# Tuning an antibody Fv against Peptidase M15A

The target is Peptidase M15A from Synergistota: MPINDIRLSPHFKLKEFQCRCCGTVKIHPMLLEALERLRELWGNPIVITSGYRCANHNREVGGAKESRHMKGFAVDVVCIASEQARVSKLAREAGFDQAIPYGVRNFIHLGVWPKD

The starting Fv, with each chain numbered sequentially: VH: EVQLQESGPSLVKPSQTLSLTCSVTGDSVTSDLWSWIRKFPGNKLEYMGYISREGGTRYHPSLKSRISITRDTSKNQYYLQLNSVTTEDTATYYCASLDYDVWGAGTTVTVSS VL: DIVLTQSPATLSVTPGDSVSLSCRASQSDIKLLHWYQQKSHESPRLLIKYVKISMSGIPSRFSGSGSGTDFTLSINSVETEDFGMYFCQQDDMSPYTFGGGTKLEIK

The predicted pose of the binder on its target:
């Protein structure tokens, strides 16, 4: 049986956000809503390279001690360097307060900060 | 311009320990996930394991009892140790960073009496 | 573990033919699925990342597609330099795995 094979929204399933080392998952609704808005604004599929990270995996990949990935508040998404400026701008329109491009590695880190 | 180069013996006897070195240039051995991958005769690839930025390791479950991956930050190298080898361990061994898509040239190790 | 099953094991073609190489995953909705080429006496070379994103410098005749459990590497008009091994690889879930490979050879 596939773990986390649950559709959350028109474009995303829960498993797309799971920790790549252990399969556990956290995702805040605000992140999912912002990501759906970004998908609509961008008009192309969004591929998540990193969603939730457990403490062990976050440490392994050099993540910050208080990484939003560990709280279900962030995703890294595929984005080639030439598109990163435009996608970052759209991400802020979509409600992300973090949009950090990594041109050499072809991804953008996108984060939200829920007040609750 | 990260570069990786494997070194070590080309022949190892059964039951001995296979030890390989990967020399890293162009980046620090502490700045990425550094992997060992091997290719068997018959062109099958196996992801053996890695050493993380913090020095933690993760190994393929089938190798966990026999494998060790370590590093030496002063030499900017990381290492593979595979205990109790058999002829089934004959392969070309690669060090690699899959995130950067950088591979060493590979070193062929034959396990034979 | 996610098992990647590649078919066919060997594909014999004439330069100029167009071919499709299959990779089937044991779990659905794999997104982090990549394609490598390995020619004789060379290290693997990443061709396609994330199912369909071509790496810089890769000829346009290579393309990737697929979703769910079924993924395809297509080579439009095979050239003599394309003969060798092709592997799919996933890092969607640990342990990371490679497919068994397809040998593309001249016939």
């Amino acid at each position: 049986m596939p773990i986390n094979d649950i559709r959350l929204s028109p474009h995303f399933k829960l498993k797309e956000f799971q920790c790549r080392c252990c399969g556990t998952v956290k995702i805040h609704p605000m992140l999912l809503e912002a990501l759906e808005r970004l998908r609509e604004l961008w008009g192309n599929p969004i591929v998540i390279t990193s969603g939730y990270r457990c403490a062990n995996h976050n440490r392994e990949v050099g993540g910050a001690k208080e990484s939003r990935h560990m709280k279900g508040f962030a995703v890294d998404v595929v984005c080639i360097a030439s598109e990163q400026a435009r996608v970052s701008k759209l991400a802020r329109e979509a409600g992300f307060d973090q949009a950090i491009p990594y041109g050499v590695r072809n991804f953008i880190h996108l984060g939200v900060w829920p007040k609750d | 311009e990260v570069q990786l180069q494997e070194s070590g013996p080309s022949l190892v006897k059964p039951s001995q320990t296979l030890s390989l070195t990967c020399s890293v240039t162009g980046d620090s051995v502490t700045s990425d996930l550094w992997s060992w991958i091997r290719k068997f005769p018959g062109n099958k690839l196996e992801y053996m394991g890695y050493i993380s930025r913090e020095g933690g390791t993760r190994y393929h479950p089938s190798l966990k009892s026999r494998i060790s991956i370590t590093r030496d930050t002063s030499k900017n190298q990381y290492y593979l140790q595979l205990n109790s080898v058999t002829t089934e361990d004959t392969a070309t061994y690669y060090c690699a960073s899959l995130d950067y898509d950088v591979w060493g040239a590979g070193t062929t190790v034959t396990v034979s009496s | 573990d996610i098992v990647l099953t590649q078919s066919p094991a060997t594909l014999s073609v004439t330069p100029g033919d167009s071919v499709s190489l299959s990779c089937r995953a044991s779990q659905s909705d794999i997104k982090l699925l990549h394609w490598y080429q390995q020619k004789s006496h060379e290290s693997p070379r990443l061709l396609i990342k994330y199912v369909k994103i071509s790496m810089s410098g890769i000829p346009s005749r290579f393309s990737g597609s697929g979703s769910g459990t079924d993924f395809t590497l297509s080579i439009n008009s095979v050239e003599t330099e394309d003969f060798g091994m092709y592997f799919c690889q996933q890092d969607d879930m640990s342990p990371y795995t490679f497919g068994g490979g397809t040998k593309l050879e001249i016939k």

Nothing here is measured: all structures and effects on binding are a model's predictions.

## Aspartate in place of VL Ser94

Q: VL Ser94 makes a backbone-to-backbone hydrogen bond with target Arg20. Is the effect of aspartate on predicted affinity positive, negative, or null?

A: Strongly negative. The model cannot place the mutant reliably. The site may tolerate extra bulk or negative charge poorly. The starting design remains the reference, the best so far.

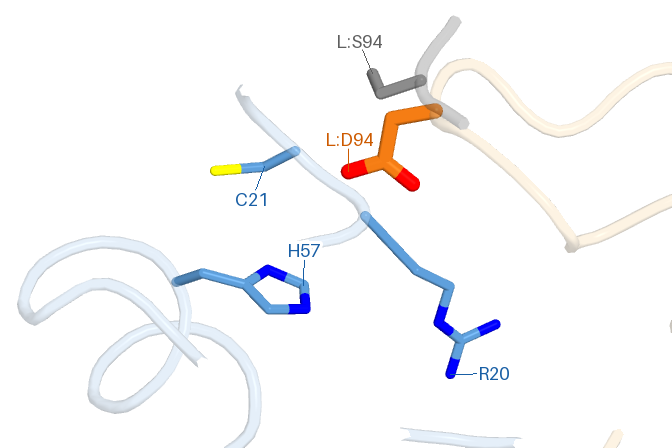
Aspartate (orange) in place of VL Ser94 (gray), with target Arg20, Cys21 and His57 (blue). Here and below, any dashes link polar atoms that lie close in one sampled model; the text follows the consensus of the predictions, so the two can differ.

## Glutamate in place of both VH Tyr100 and VL Asp92

Q: VH Tyr100 grazes target Arg105, and VL Asp92 grazes target Arg20. Is glutamate at both positions deleterious to predicted binding?

A: No; it is advantageous, and both swaps enter the reference. VH Glu100 has no lasting contact and VL Glu92 still only brushes Arg20, so the contacts leave the gain unexplained.

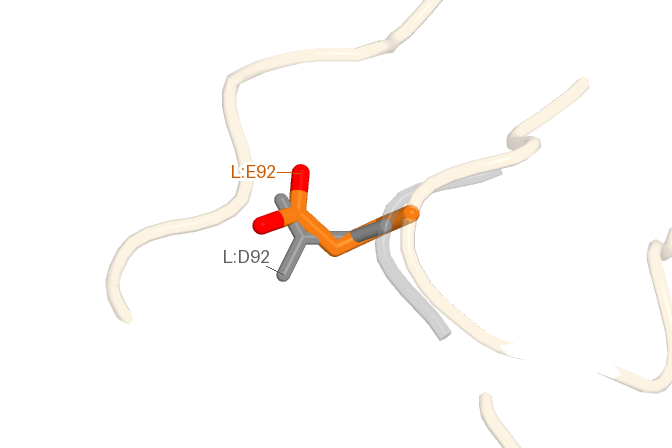
Glutamate in place of VL Asp92.

## Glutamate in place of VL Asp29, glycine in place of VL Leu32

Q: VL Asp29 forms a salt bridge with target Lys13 and touches Lys15, near the like-charged Asp5. VL Leu32 rests on target Arg20 and Thr49. Is modelled binding better after these swaps, or not?

A: It is far worse, with no dependable pose. Glycine may sacrifice packing, or the longer glutamate may fit badly among the charges.

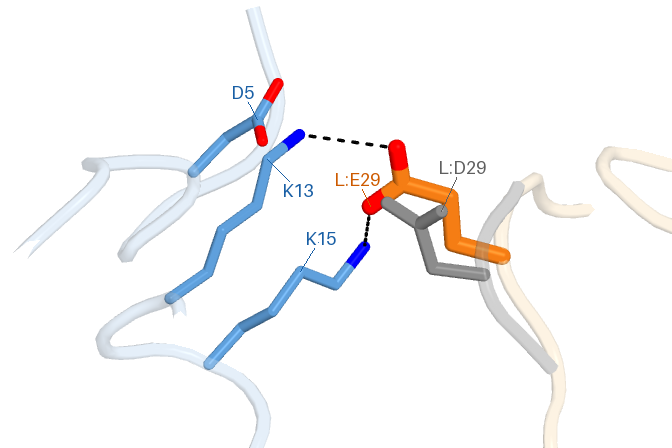
Glutamate in place of VL Asp29, with target Asp5, Lys13 and Lys15.

## Lysine in place of VH Arg53, arginine in place of VL Glu92

Q: VH Arg53 leans on target Val61, and VL Glu92 skims target Arg20. Would this mutant bind better or worse than the reference?

A: Worse, the model predicts. VL Arg92 hydrogen-bonds to the backbone of target Lys15 and Glu16 and presses on Glu16, while VH Lys53 nears target Arg105. Repulsion from the target's basic residues may outweigh the new bonds.

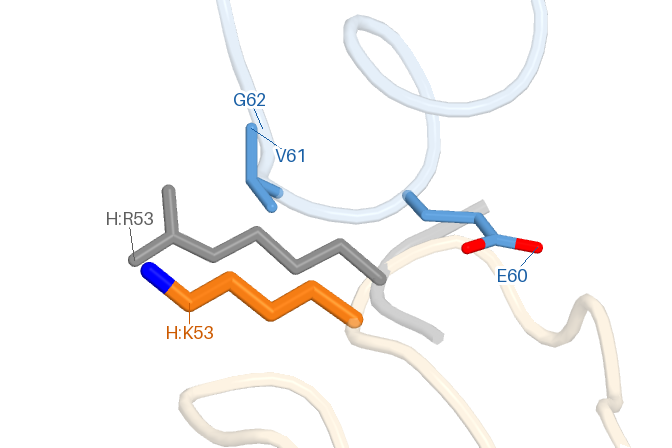
Lysine in place of VH Arg53, with target Glu60, Val61 and Gly62.

## Lysine in place of VH Ser52, tryptophan in place of VH Arg53

Q: VH Ser52 sits against target Glu60, and VH Arg53 against Val61. Is the pair's effect on computed affinity positive, negative, or null?

A: Strongly negative. No convincing pose emerges. Two bulkier neighbours may crowd the target's helix, despite the attraction lysine could have for Glu60.

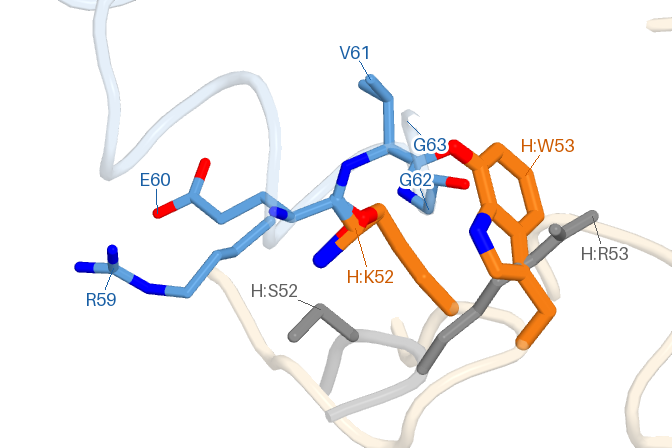
Lysine and tryptophan in place of VH Ser52 and Arg53, with target Arg59 through Gly63.

## Asparagine in place of VL Ser94

Q: VL Ser94 bonds to the backbone of target Arg20. Is asparagine here deleterious to predicted binding?

A: Yes, deleterious, though less so than aspartate. The backbone bond survives, which suggests that size carries a cost and that aspartate's charge adds to it.

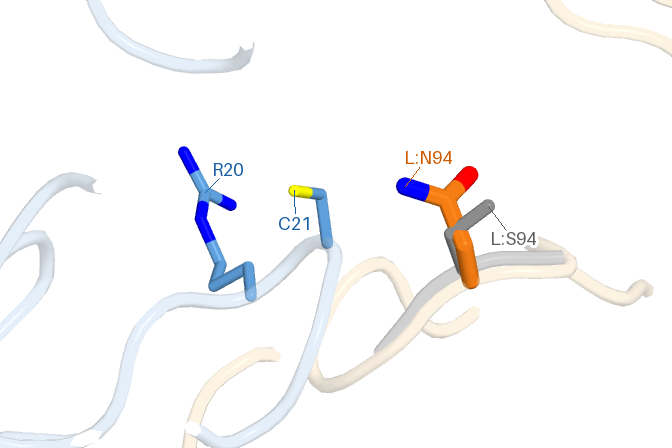
Asparagine in place of VL Ser94, with target Arg20 and Cys21.

## Leucine in place of VL Met93

Q: VL Met93 lies against target Arg20 and Cys22. Is predicted binding better with leucine, or not?

A: Better, yes, and leucine joins the reference. It keeps the Arg20 contact and gives up Cys22, while VL Ser94 now meets target Cys21. The shorter, less flexible side chain may seat the loop more snugly.

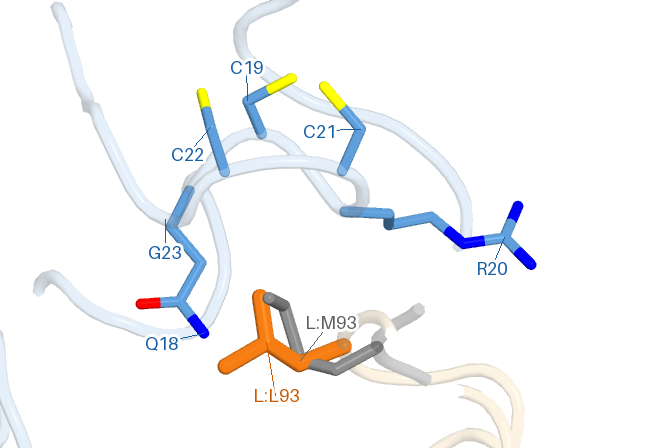
Leucine in place of VL Met93, with target Gln18 through Gly23.

## Asparagine in place of VH Glu54

Q: VH Glu54 rests on target Arg59. Would the asparagine mutant bind better or worse than the reference?

A: Neither; it is predicted to be about the same, and is not kept. Asparagine also rests on Arg59, so this contact seems not to need a charge.

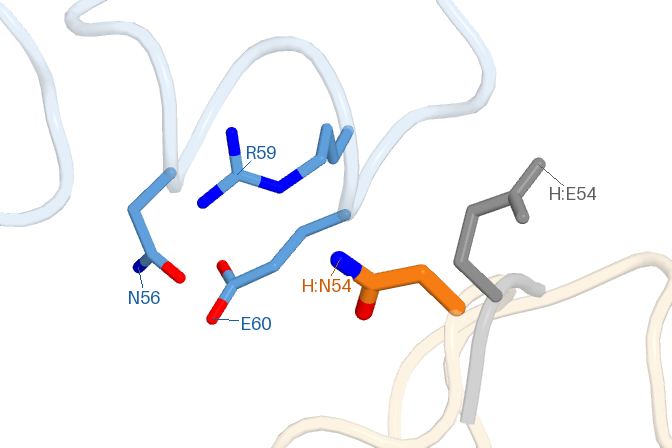
Asparagine in place of VH Glu54, with target Asn56, Arg59 and Glu60.

## Proline in place of VH Arg53, glycine in place of VL Ser94

Q: VH Arg53 touches target Val61 and bonds to its backbone. VL Ser94 bonds to target Arg20 and touches Cys21. Is the effect of these swaps on modelled affinity positive, negative, or null?

A: Strongly negative, and the pose becomes uncertain. Proline constrains a backbone and glycine loosens it, so either could disturb a contact loop.

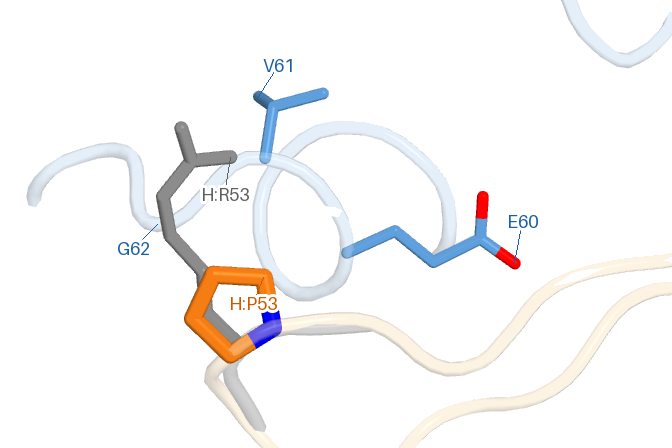
Proline in place of VH Arg53, overlaid on the reference pose, with target Glu60, Val61 and Gly62.

## Lysine in place of VH Arg53

Q: VH Arg53 holds target Val61 through packing and a bond to its backbone. Is lysine alone deleterious to predicted binding?

A: No, it is neutral, and arginine stays. Lysine reproduces both contacts, hinting that VL Arg92 is the liability in the earlier pairing.

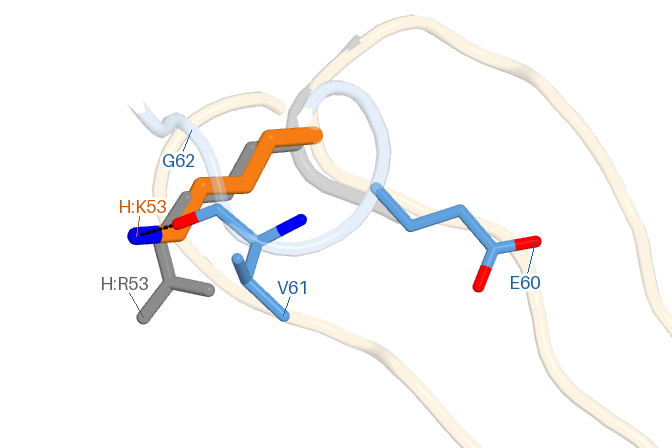
Lysine in place of VH Arg53, with target Glu60, Val61 and Gly62.

## Leucine in place of VL Ile53

Q: VL Ile53 presses against target Ile80. Is computed binding better with leucine, or not?

A: Better, yes, and the swap is kept. Yet leucine only grazes target Val78 and Ile80, and VL Lys31 loses a salt bridge to target Glu16. The contacts do not account for the gain.

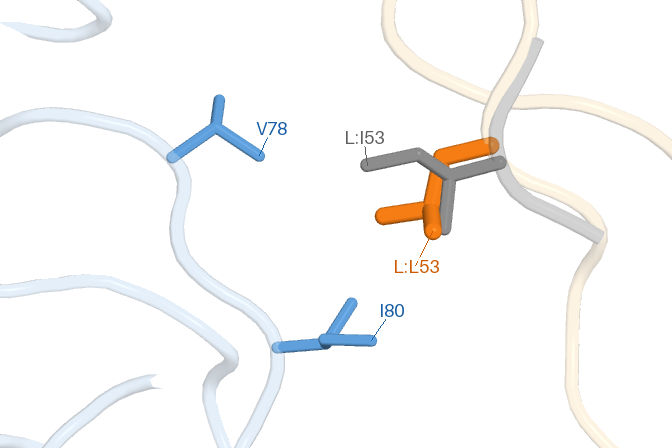
Leucine in place of VL Ile53, with target Val78 and Ile80.

## Glutamate in place of VH Leu33

Q: VH Leu33 lies against target Glu60. Would the glutamate mutant bind better or worse than the reference?

A: Far worse, by prediction. VH Glu33 holds no stable contact with the target, probably because Glu60 repels another acid.

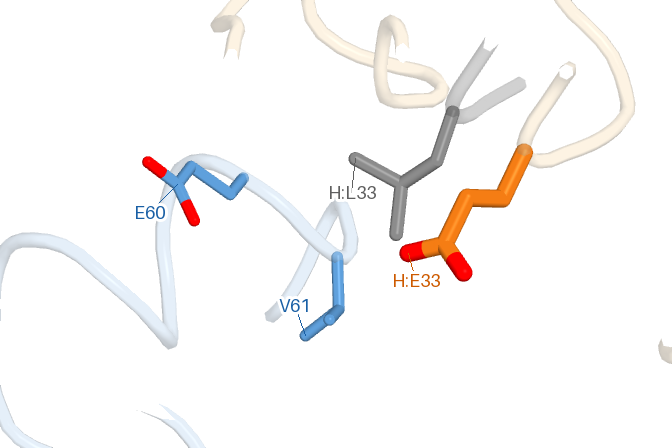
Glutamate in place of VH Leu33, with target Glu60 and Val61.

## Lysine in place of VH Arg53, with VL Leu53 present

Q: VH Arg53 now bonds to the backbone of target Glu60 and touches Val61. Is lysine's effect on predicted affinity positive, negative, or null?

A: Essentially null, so the reference stands. VH Lys53 bonds backbone to backbone with Glu60 and lies near the like-charged target Arg105. That proximity alone seems to cost little.

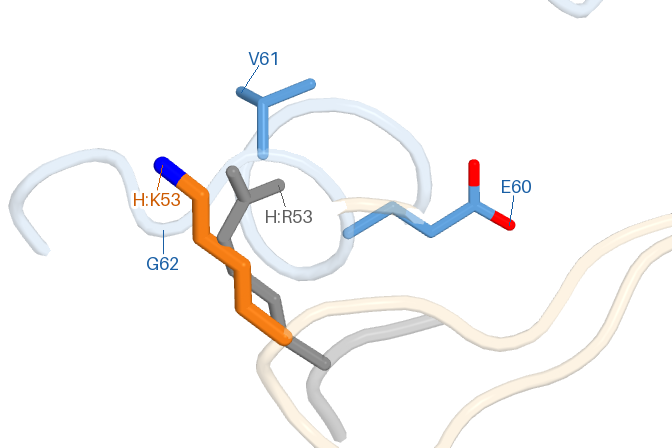
Lysine in place of VH Arg53, with target Glu60, Val61 and Gly62.

## Arginine in place of VL Tyr50, proline in place of VL Leu93

Q: VL Tyr50 covers target Thr49 and Val78, and VL Leu93 touches target Arg20. Are these swaps deleterious to modelled binding?

A: Yes, severely; the model finds no trustworthy pose. Arginine may suit the uncharged patch poorly, or proline may distort its loop.

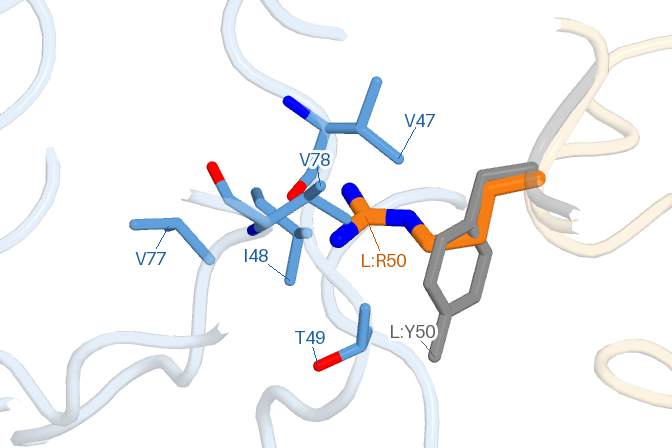
Arginine in place of VL Tyr50, overlaid on the reference pose, with target residues including Thr49 and Val78.

## Threonine in place of VL Leu32

Q: VL Leu32 spans target Arg20 and Thr49. Is predicted binding better with threonine, or not?

A: It is worse. Threonine reaches only Arg20, and although VH Arg53 gains a bond to the backbone of target Val61, leucine's nonpolar reach seems to matter more.

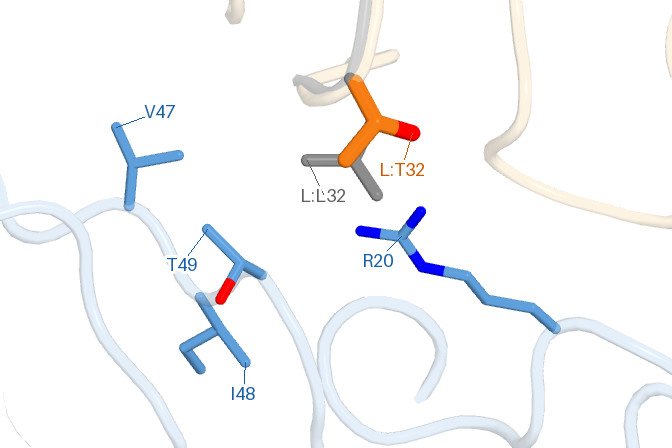
Threonine in place of VL Leu32, with target Arg20 and Val47 through Thr49.

## Lysine in place of both VH Arg53 and VH Leu98

Q: VH Arg53 contacts target Glu60 and Val61, while VH Leu98 has no persistent target contact. Would the double mutant bind better or worse than the reference?

A: Better, the model predicts, and both swaps stay. VH Lys53 touches Val61 and bonds to its backbone, while VH Lys98 still lacks a steady partner. VL Glu92 takes over the salt bridge and backbone hydrogen bond to target Arg20 from VL Asp91, and VL Leu32 loses target Thr49. Since VH Lys53 alone is neutral on this reference, VH Lys98 probably helps indirectly, by itself or through the pairing.

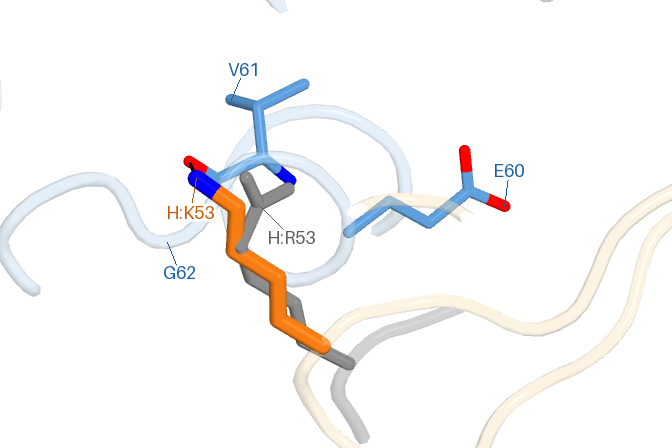
Lysine in place of VH Arg53, with target Glu60, Val61 and Gly62.

## Asparagine in place of both VH Asp32 and VH Glu54

Q: VH Asp32 makes no lasting target contact, and VH Glu54 rests on target Arg59. Is the effect of two asparagines on computed affinity positive, negative, or null?

A: About null, and neither is kept. Their contacts are unchanged, suggesting that these charges contribute little.

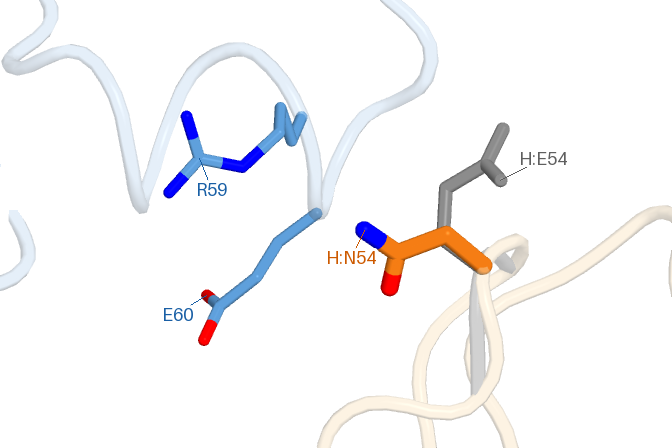
Asparagine in place of VH Glu54, with target Arg59 and Glu60.

## What this target wants from a binder

The best design has a confidently modelled interface and is predicted to bind far better than the start. It carries VH Lys53, Lys98 and Glu100 with VL Leu53, Glu92 and Leu93.

Its sequence: VH: EVQLQESGPSLVKPSQTLSLTCSVTGDSVTSDLWSWIRKFPGNKLEYMGYISKEGGTRYHPSLKSRISITRDTSKNQYYLQLNSVTTEDTATYYCASKDEDVWGAGTTVTVSS VL: DIVLTQSPATLSVTPGDSVSLSCRASQSDIKLLHWYQQKSHESPRLLIKYVKLSMSGIPSRFSGSGSGTDFTLSINSVETEDFGMYFCQQDELSPYTFGGGTKLEIK

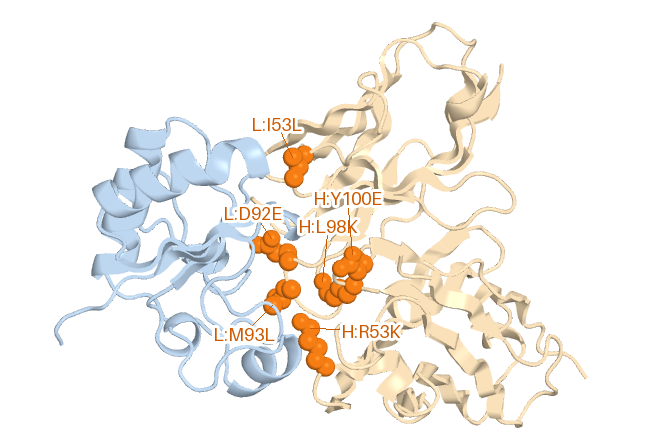
The final complex, with the target pale blue, the binder pale orange and the changed side chains as orange spheres.

Around target Arg20, the predictions favor an acid at VL 91 or 92 for a salt bridge, leucines at VL 32 and 93 for packing, and a small serine at VL 94, whose backbone bonds to the target's. VL Asp29 and Lys31 pair with target Lys13 and Glu16, and the aromatic VL Tyr50 covers target Thr49 and Val78.

Target Glu60 takes a hydrogen bond from VH Tyr50, a salt bridge from VH Arg58 and packing from VH Ser52. Either lysine or arginine serves at VH 53 beside target Val61, VH 54 needs no charge, and VH Asp99 pairs with target Arg105.

The predictions argue against an acid at VH 33, aspartate or asparagine at VL 94, and a smaller residue at VL 32. Less certainly, because the swaps come in pairs, they also disfavor extra bulk at VH 52 and 53, arginine at VL 50 or 92, and proline or glycine at the contact positions tried.